The target was a DUF3806 domain-containing protein from Microbulbifer.

Target sequence: MKTMFLLLFLYSGLSYGSTPEAVASKYLENFSSHRYSAAAKMIYCGEGLSEAELSDKYAGLSKELKFLDDEFGAVTQYNVSNDHMYVAATLGCGSHDFLETNLGSAKVVVFGVTYNNKSPGYIVVKLISVNDKFLPITVDHGIPMDGLFSTARIMSVYKKLTEL

Starting minibinder sequence: MRRRRNVSLIVYFRLEGGKLHRYSELTADGKSIKAYATIDAKDPEKIKLFENFIEKLKKFMEELK

In silico complex, binder last:
């Protein structure tokens, strides 16, 4: 009985009419469950890419998400947060062109997270509305801004990320 | 290798209702380091913390060029 309801919620979470919070939660469910390809494929890359180009972008994003999961450690808890001060690595398809055509209704969902070493973090999803659906365009994975340690840490993460 | 890298740094602030909205993003090779905070305008420790991060980010940008 409960398993059937869980499956229905999963399919509905992939469907029409979902709120920005629901879509962002689905991204984090995929990521925290180590489904990197599924999480990467949620990121909207615009309409101008060929099938091959899009596949290449998602393969790269999937690899980058796995790297971030290994680097920060698995997410063990997450909640929507209203207060935040963070530094992060930001991933996306890198195109500003589709952002300019759709900027009028961008939404940002901030999650406070706990990594598996019990340290706090932030994962942040920026979404735009395309054809009445909220689609992620960038995802931030990061830590609280706490001074020299957080600065050195995020710069190290960034350097490693660019070397993939 | 000496090829030029496209590197950009955005530094933004806005004061509204006694809060500083601070944002900075360094982008190179299609990837970014981002910082964001909403800081009480009367909180000098958090203001300084964000400014120190921006100074480190500027130095990092020079290393990437």
């Amino acid at each position: 009985m409960k398993t059937m309801f869980l499956l229905l919620f999963l399919y509905s979470g992939l469907s029409y009419g979902s709120t920005p919070e629901a879509v962002a939660s689905k991204y984090l469910e995929n990521f925290s469950s180590h489904r990197y390809s599924a999480a990467a494929k949620m990121i909207y890359c615009g309409e101008g890419l060929s099938e091959a180009e899009l596949s290449d972008k998602y393969a790269g994003l999937s690899k980058e998400l796995k790297f971030l999961d290994d680097e920060f450690g698995a997410v063990t808890q997450y909640n929507v947060s209203n207060d935040h001060m963070y530094v992060a690595a930001t991933l996306g398809c890198g195109s500003h062109d589709f952002l300019e055509t759709n900027l009028g209704s961008a939404k940002v969902v901030v999650f406070g997270v706990t990594y598996n070493n019990k340290s706090p973090g932030y994962i942040v999803v920026k979404l735009i509305s395309v054809n009445d659906k909220f689609l992620p365009i960038t995802v931030d994975h990061g830590i609280p801004m706490d001074g020299l340690f957080s600065t050195a840490r995020i710069m190290s993460v960034y350097k490693k990320l660019t070397e993939l | 290798m000496r090829r030029r890298r496209n590197v950009s740094l955005i530094v933004y602030f806005r004061l509204e209702g006694g809060k500083l909205h601070r944002y900075s993003e360094l982008t190179a090779d299609g990837k970014s380091i981002k910082a964001y905070a909403t800081i009480d305008a009367k909180d000098p420790e958090k203001i300084k913390l964000f400014e120190n991060f921006i100074e480190k980010l500027k130095k990092f940008m020079e290393e990437l060029k």

Nothing here was measured, and every structure and outcome is a computed prediction.

In trial 1, with binder alanine 35 changed to serine and tyrosine 36 to tryptophan, the complex was predicted to form far less readily. Both sat in the binder's third strand, which paired with a target strand. Position 36 kept its backbone hydrogen bond to target Tyr86 and added contact with Val108, while Ser35 pressed against target Val87, which alanine had only grazed. A hydroxyl may have been poorly suited to that nonpolar neighbor, although either mutation could have been responsible.

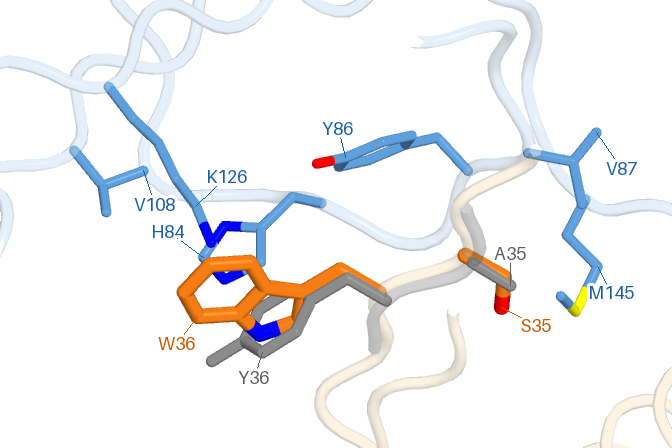
Tyrosine 36 to tryptophan and alanine 35 to serine near target Tyr86 and Val87, with old side chains gray, new ones orange and target residues blue. The close-ups each come from a single predicted structure, whose polar contacts are dashed; the text counts only contacts that most of the models share.

Trial 2 set lysine 34 to asparagine, tyrosine 36 to methionine and lysine 56 to arginine against the baseline, still the starting design, and the predicted advantage went to the baseline. Asn34 traded a salt bridge with target Asp140 for neutral hydrogen bonds to Asp140 and Thr90. Met36 left target His84 and reached Val108, and Arg56, on the binder's helix, added target Leu148. The lost charge pair was one plausible cost.

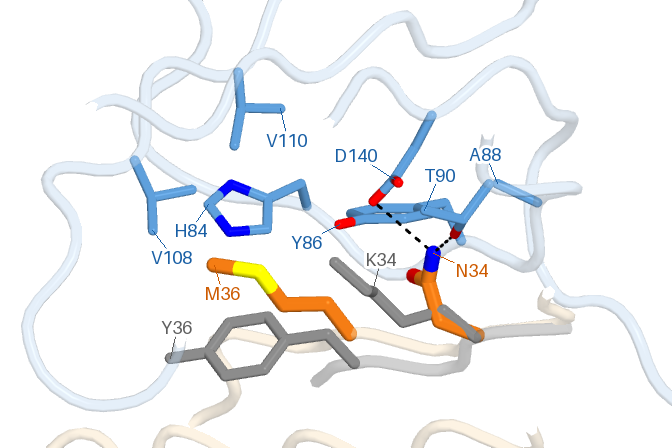
Lysine 34 to asparagine and tyrosine 36 to methionine near target Asp140, Thr90 and Tyr86.

In trial 3, the lysine 34 to arginine variant was predicted to perform better than the baseline. Arginine kept the backbone bond to target Ala88 and the salt bridge with Asp140, and added a hydrogen bond to Thr138. Its broad guanidinium group can serve several partners at once, which probably outweighed the nearby positive charge of target Lys126. This variant became the baseline.

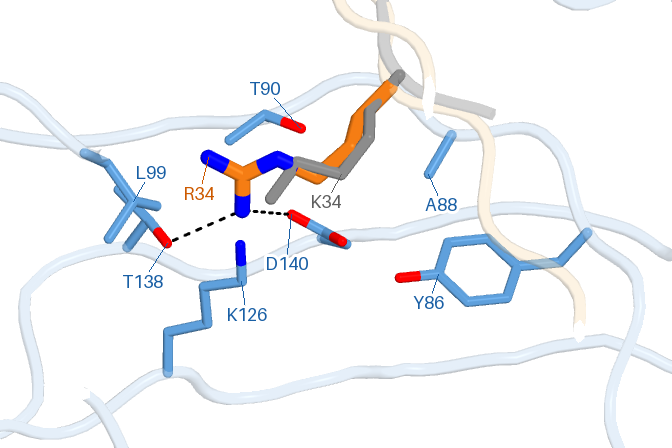
Lysine 34 to arginine near target Lys126, Thr138 and Asp140.

In trial 4, changing serine 32 to tyrosine and arginine 34 to proline seemed to hurt predicted binding badly. The variant could not be placed reliably on the target. Both original residues had made backbone hydrogen bonds, to target Thr90 and Ala88 respectively. Proline lacks an amide hydrogen and a charge, so it may have disrupted both strand pairing and the salt bridge.

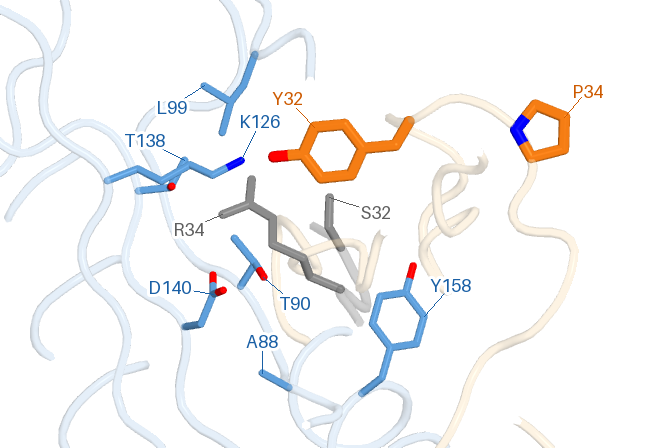
Arginine 34 to proline and serine 32 to tyrosine, laid onto the earlier design's pose near target Ala88, Thr90 and Asp140.

With glutamate 25 to alanine, alanine 35 to glycine and alanine 37 to glutamate in trial 5, the complex was expected to form much less readily. Its geometry was uncertain. Glu25 had made no lasting target contact, but Ala37 had rested on target Met85, where a charge would probably be unwelcome. Glycine may also have loosened the strand.

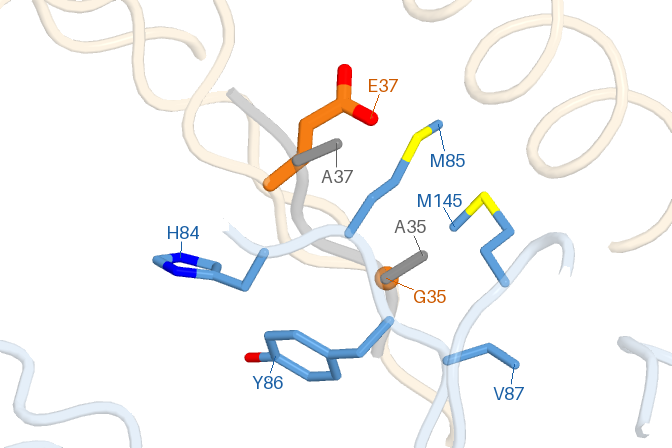
Alanine 37 to glutamate and alanine 35 to glycine near target Met85 and Val87.

Trial 6 compared phenylalanine 53 to isoleucine with the baseline, and the baseline had the predicted advantage. From the binder's helix, the ring had spanned target Val87, Met145 and Thr151, whereas isoleucine reached only Met145. The shorter side chain apparently left this largely nonpolar patch underfilled.

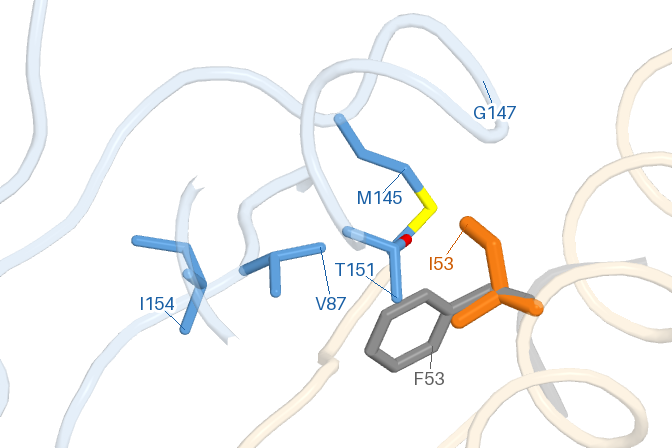
Phenylalanine 53 to isoleucine near target Val87, Met145 and Thr151.

In trial 7, the variant with serine 32 to leucine and arginine 34 to leucine performed far worse in the prediction. No dependable binding arrangement emerged. Leucine could not reproduce arginine's polar bonds to target Asp140 and Thr138, and the added bulk beside target Thr90 may also have mattered.

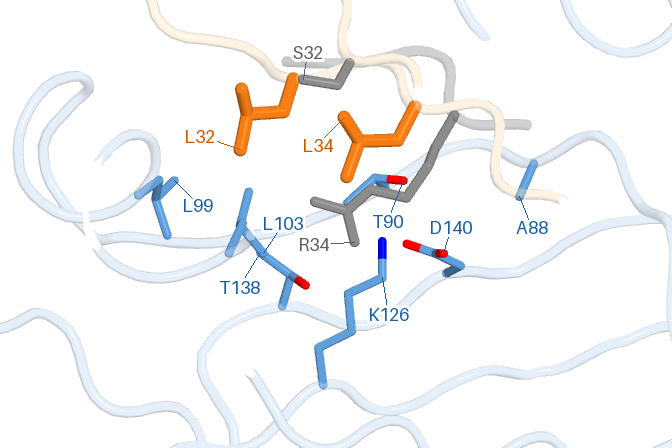
Arginine 34 to leucine and serine 32 to leucine near target Thr90, Thr138 and Asp140.

The tyrosine 23 to valine mutation in trial 8 seemed to hurt modelled binding severely. Tyr23, in the binder's second strand, had only brushed target Lys126, and valine made no persistent contact. So small a change in contacts did not explain the loss.

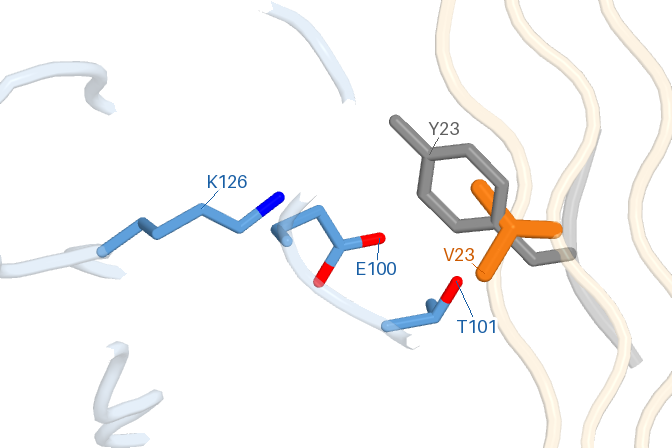
Tyrosine 23 to valine near target Glu100, Thr101 and Lys126.

After threonine 38 to serine and phenylalanine 60 to tyrosine in trial 9, the complex was predicted to form far less readily. Ser38 retained the backbone bond to target His84. On the helix, Tyr60 kept target Tyr158 and Lys159 but lost Met155, and binder Leu49 lost target Met85 and Met145. The extra hydroxyl may have disturbed nonpolar packing, though it was not tested alone.

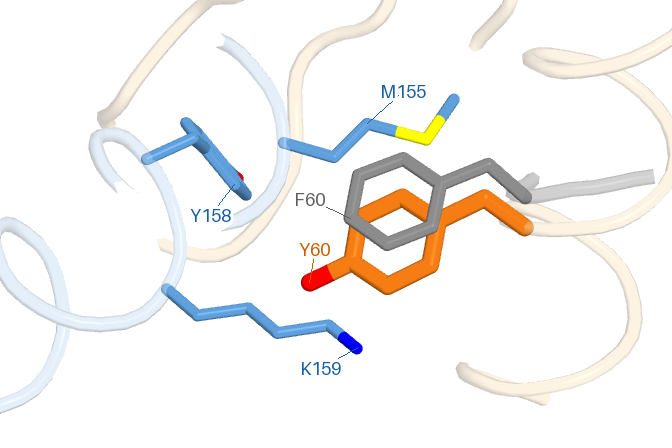
Phenylalanine 60 to tyrosine near target Met155, Tyr158 and Lys159.

Trial 10 matched lysine 31 to leucine, serine 32 to asparagine and tyrosine 36 to tryptophan against the baseline, which held a large predicted advantage. Leu31 gained contact with target Leu161 and a backbone hydrogen bond to Tyr158, but gave up the salt bridge with Glu64. Asn32 stayed paired with target Thr90, and Trp36 spread onto target Val108 and Val110. Touching more of the target did not ensure a better outcome.

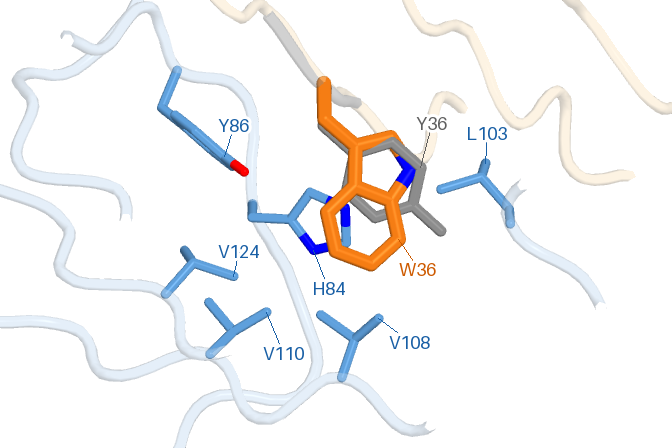
Tyrosine 36 to tryptophan near target His84, Tyr86, Val108 and Val110.

In trial 11, the variant carrying arginine 34 to tyrosine, tyrosine 36 to leucine and leucine 64 to tryptophan was predicted to perform far worse. Its position on the target was unresolved, leaving no new contacts to interpret. Removing the positive charge beside target Asp140 was again a possible cause, as was the bulky tryptophan where Leu64 had met target Tyr158.

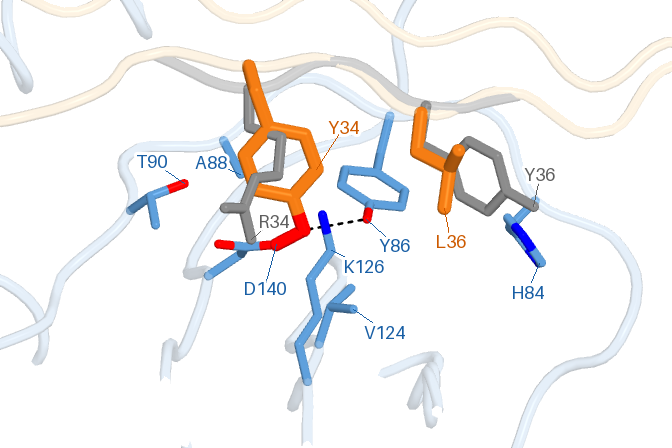
Arginine 34 to tyrosine and tyrosine 36 to leucine near target Asp140 and Tyr86.

In trial 12, isoleucine 33 to leucine, tyrosine 36 to leucine and leucine 49 to isoleucine together seemed to help predicted binding. Leu33 still lay against target Ile154, Met155 and Tyr158, and Leu36 against His84 and Tyr86. Ile49 kept target Met85 and Met145 but left Asp146, while binder Lys31 gained a backbone hydrogen bond to target Tyr158. The nonpolar surfaces may have fitted more closely, but no single mutation could take the credit. All three entered the baseline.

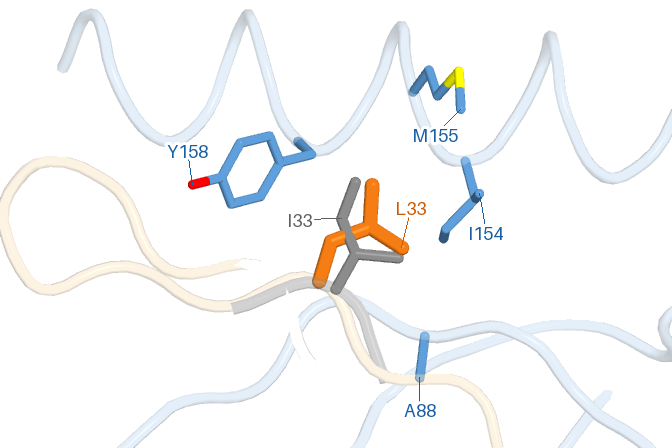
Isoleucine 33 to leucine near target Ile154, Met155 and Tyr158.

With serine 32 to asparagine alone in trial 13, the complex was expected to form much less readily. Asparagine preserved both the backbone bond and the packing with target Thr90, so the contacts offered no explanation. Since every larger residue tried here had appeared in a losing variant, the position may have needed a small side chain.

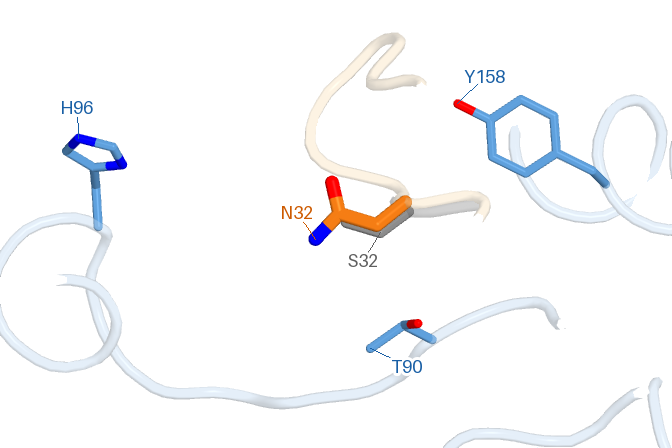
Serine 32 to asparagine near target Thr90, His96 and Tyr158.

Trial 14, leucine 36 to phenylalanine against the baseline, was a predicted tie. Both residues lay against target His84 and Tyr86 and made the same backbone bond, suggesting that either nonpolar shape sufficed. The baseline kept leucine.

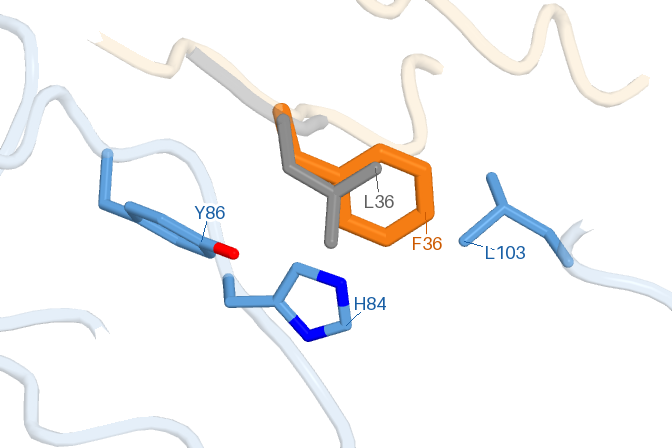
Leucine 36 to phenylalanine near target His84 and Tyr86.

In trial 15, the variant with serine 32 to phenylalanine and leucine 36 to isoleucine performed far worse in the prediction. Phe32 added contact with target Leu99, while Ile36, which branches closer to the backbone, lost target His84. The result fitted a preference for a small residue at 32, without separating the two mutations.

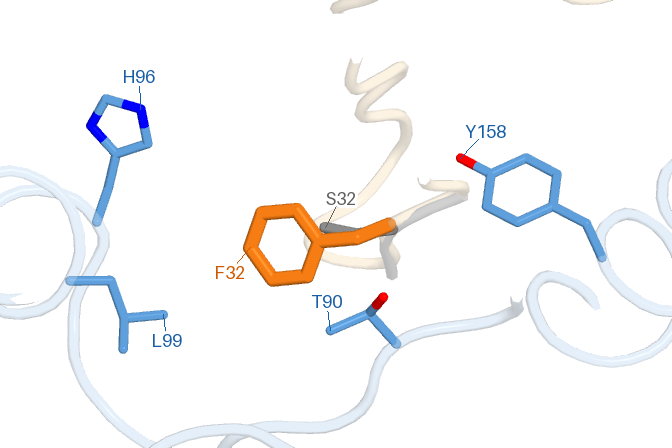
Serine 32 to phenylalanine near target Thr90 and Leu99.

The alanine 35 to serine mutation in trial 16 seemed to hurt predicted binding greatly. Alanine had sat against target Val87, and the variant had no trustworthy placement. Serine was thus damaging by itself, perhaps because its hydroxyl lacked a partner there, and it could have accounted for the loss in trial 1.

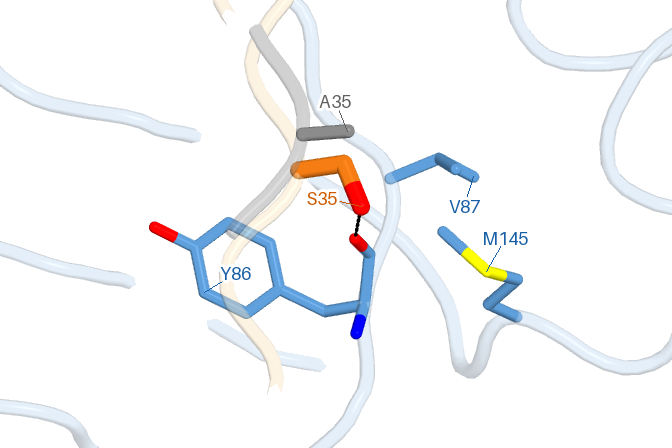
Alanine 35 to serine near target Tyr86, Val87 and Met145.

With phenylalanine 13 to glutamine and leucine 64 to phenylalanine in trial 17, the complex was predicted to form more readily. Neither residue at 13, in the first strand, contacted the target consistently. Near the helix's end, Leu64 had only skimmed target Tyr158, whereas Phe64 settled against Tyr158 and Thr162. The ring probably filled that space better, although an indirect effect of Gln13 remained possible. Both mutations were kept.

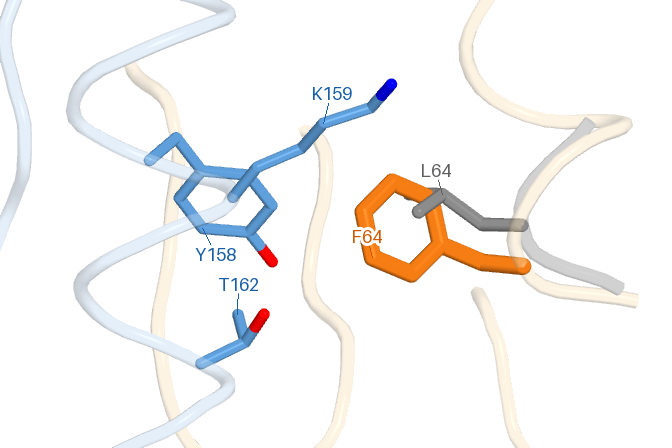
Leucine 64 to phenylalanine near target Tyr158, Lys159 and Thr162.

That variant was the best overall, with a confidently modelled interface and far better predicted binding than the start. It carried Gln13, Leu33, Arg34, Leu36, Ile49 and Phe64.

Final sequence: MRRRRNVSLIVYQRLEGGKLHRYSELTADGKSLRALATIDAKDPEKIKIFENFIEKLKKFMEEFK

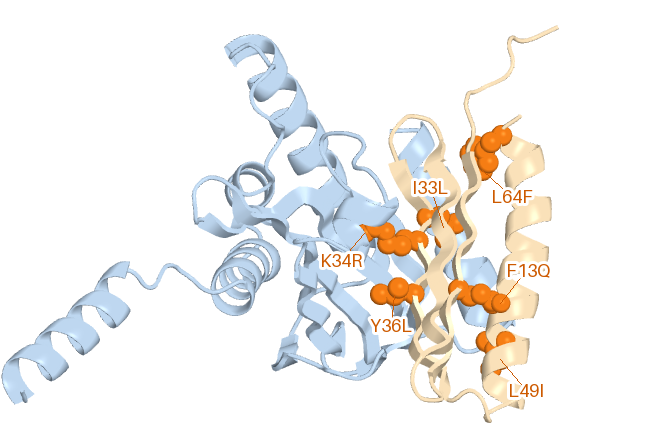
The whole final complex, with the target pale blue, the binder pale orange and side chains that differ from the start as orange spheres.

The predictions favored a binder strand pairing through positions 32, 34, 36 and 38 with target Thr90, Ala88, Tyr86 and His84. Along it they preferred a small serine at 32, arginine at 34 for target Asp140 and Thr138, and alanine at 35, and accepted leucine or phenylalanine at 36. Binder Lys31 supplied another salt bridge, to target Glu64.

The favored design also covered the target's nonpolar surface, with binder Ala37 and Ile49 on Met85, Phe53 across Val87, Met145 and Thr151, and Leu33, Phe60 and Phe64 around Tyr158. The predictions argued against serine at 35, isoleucine at 53, asparagine at 32 and valine at 23, where the final design's tyrosine met target Phe98. Less certainly, because these mutations came in groups, they also discouraged bulky residues at 32, loss of the charge at 34, and added polarity at 37 or 60.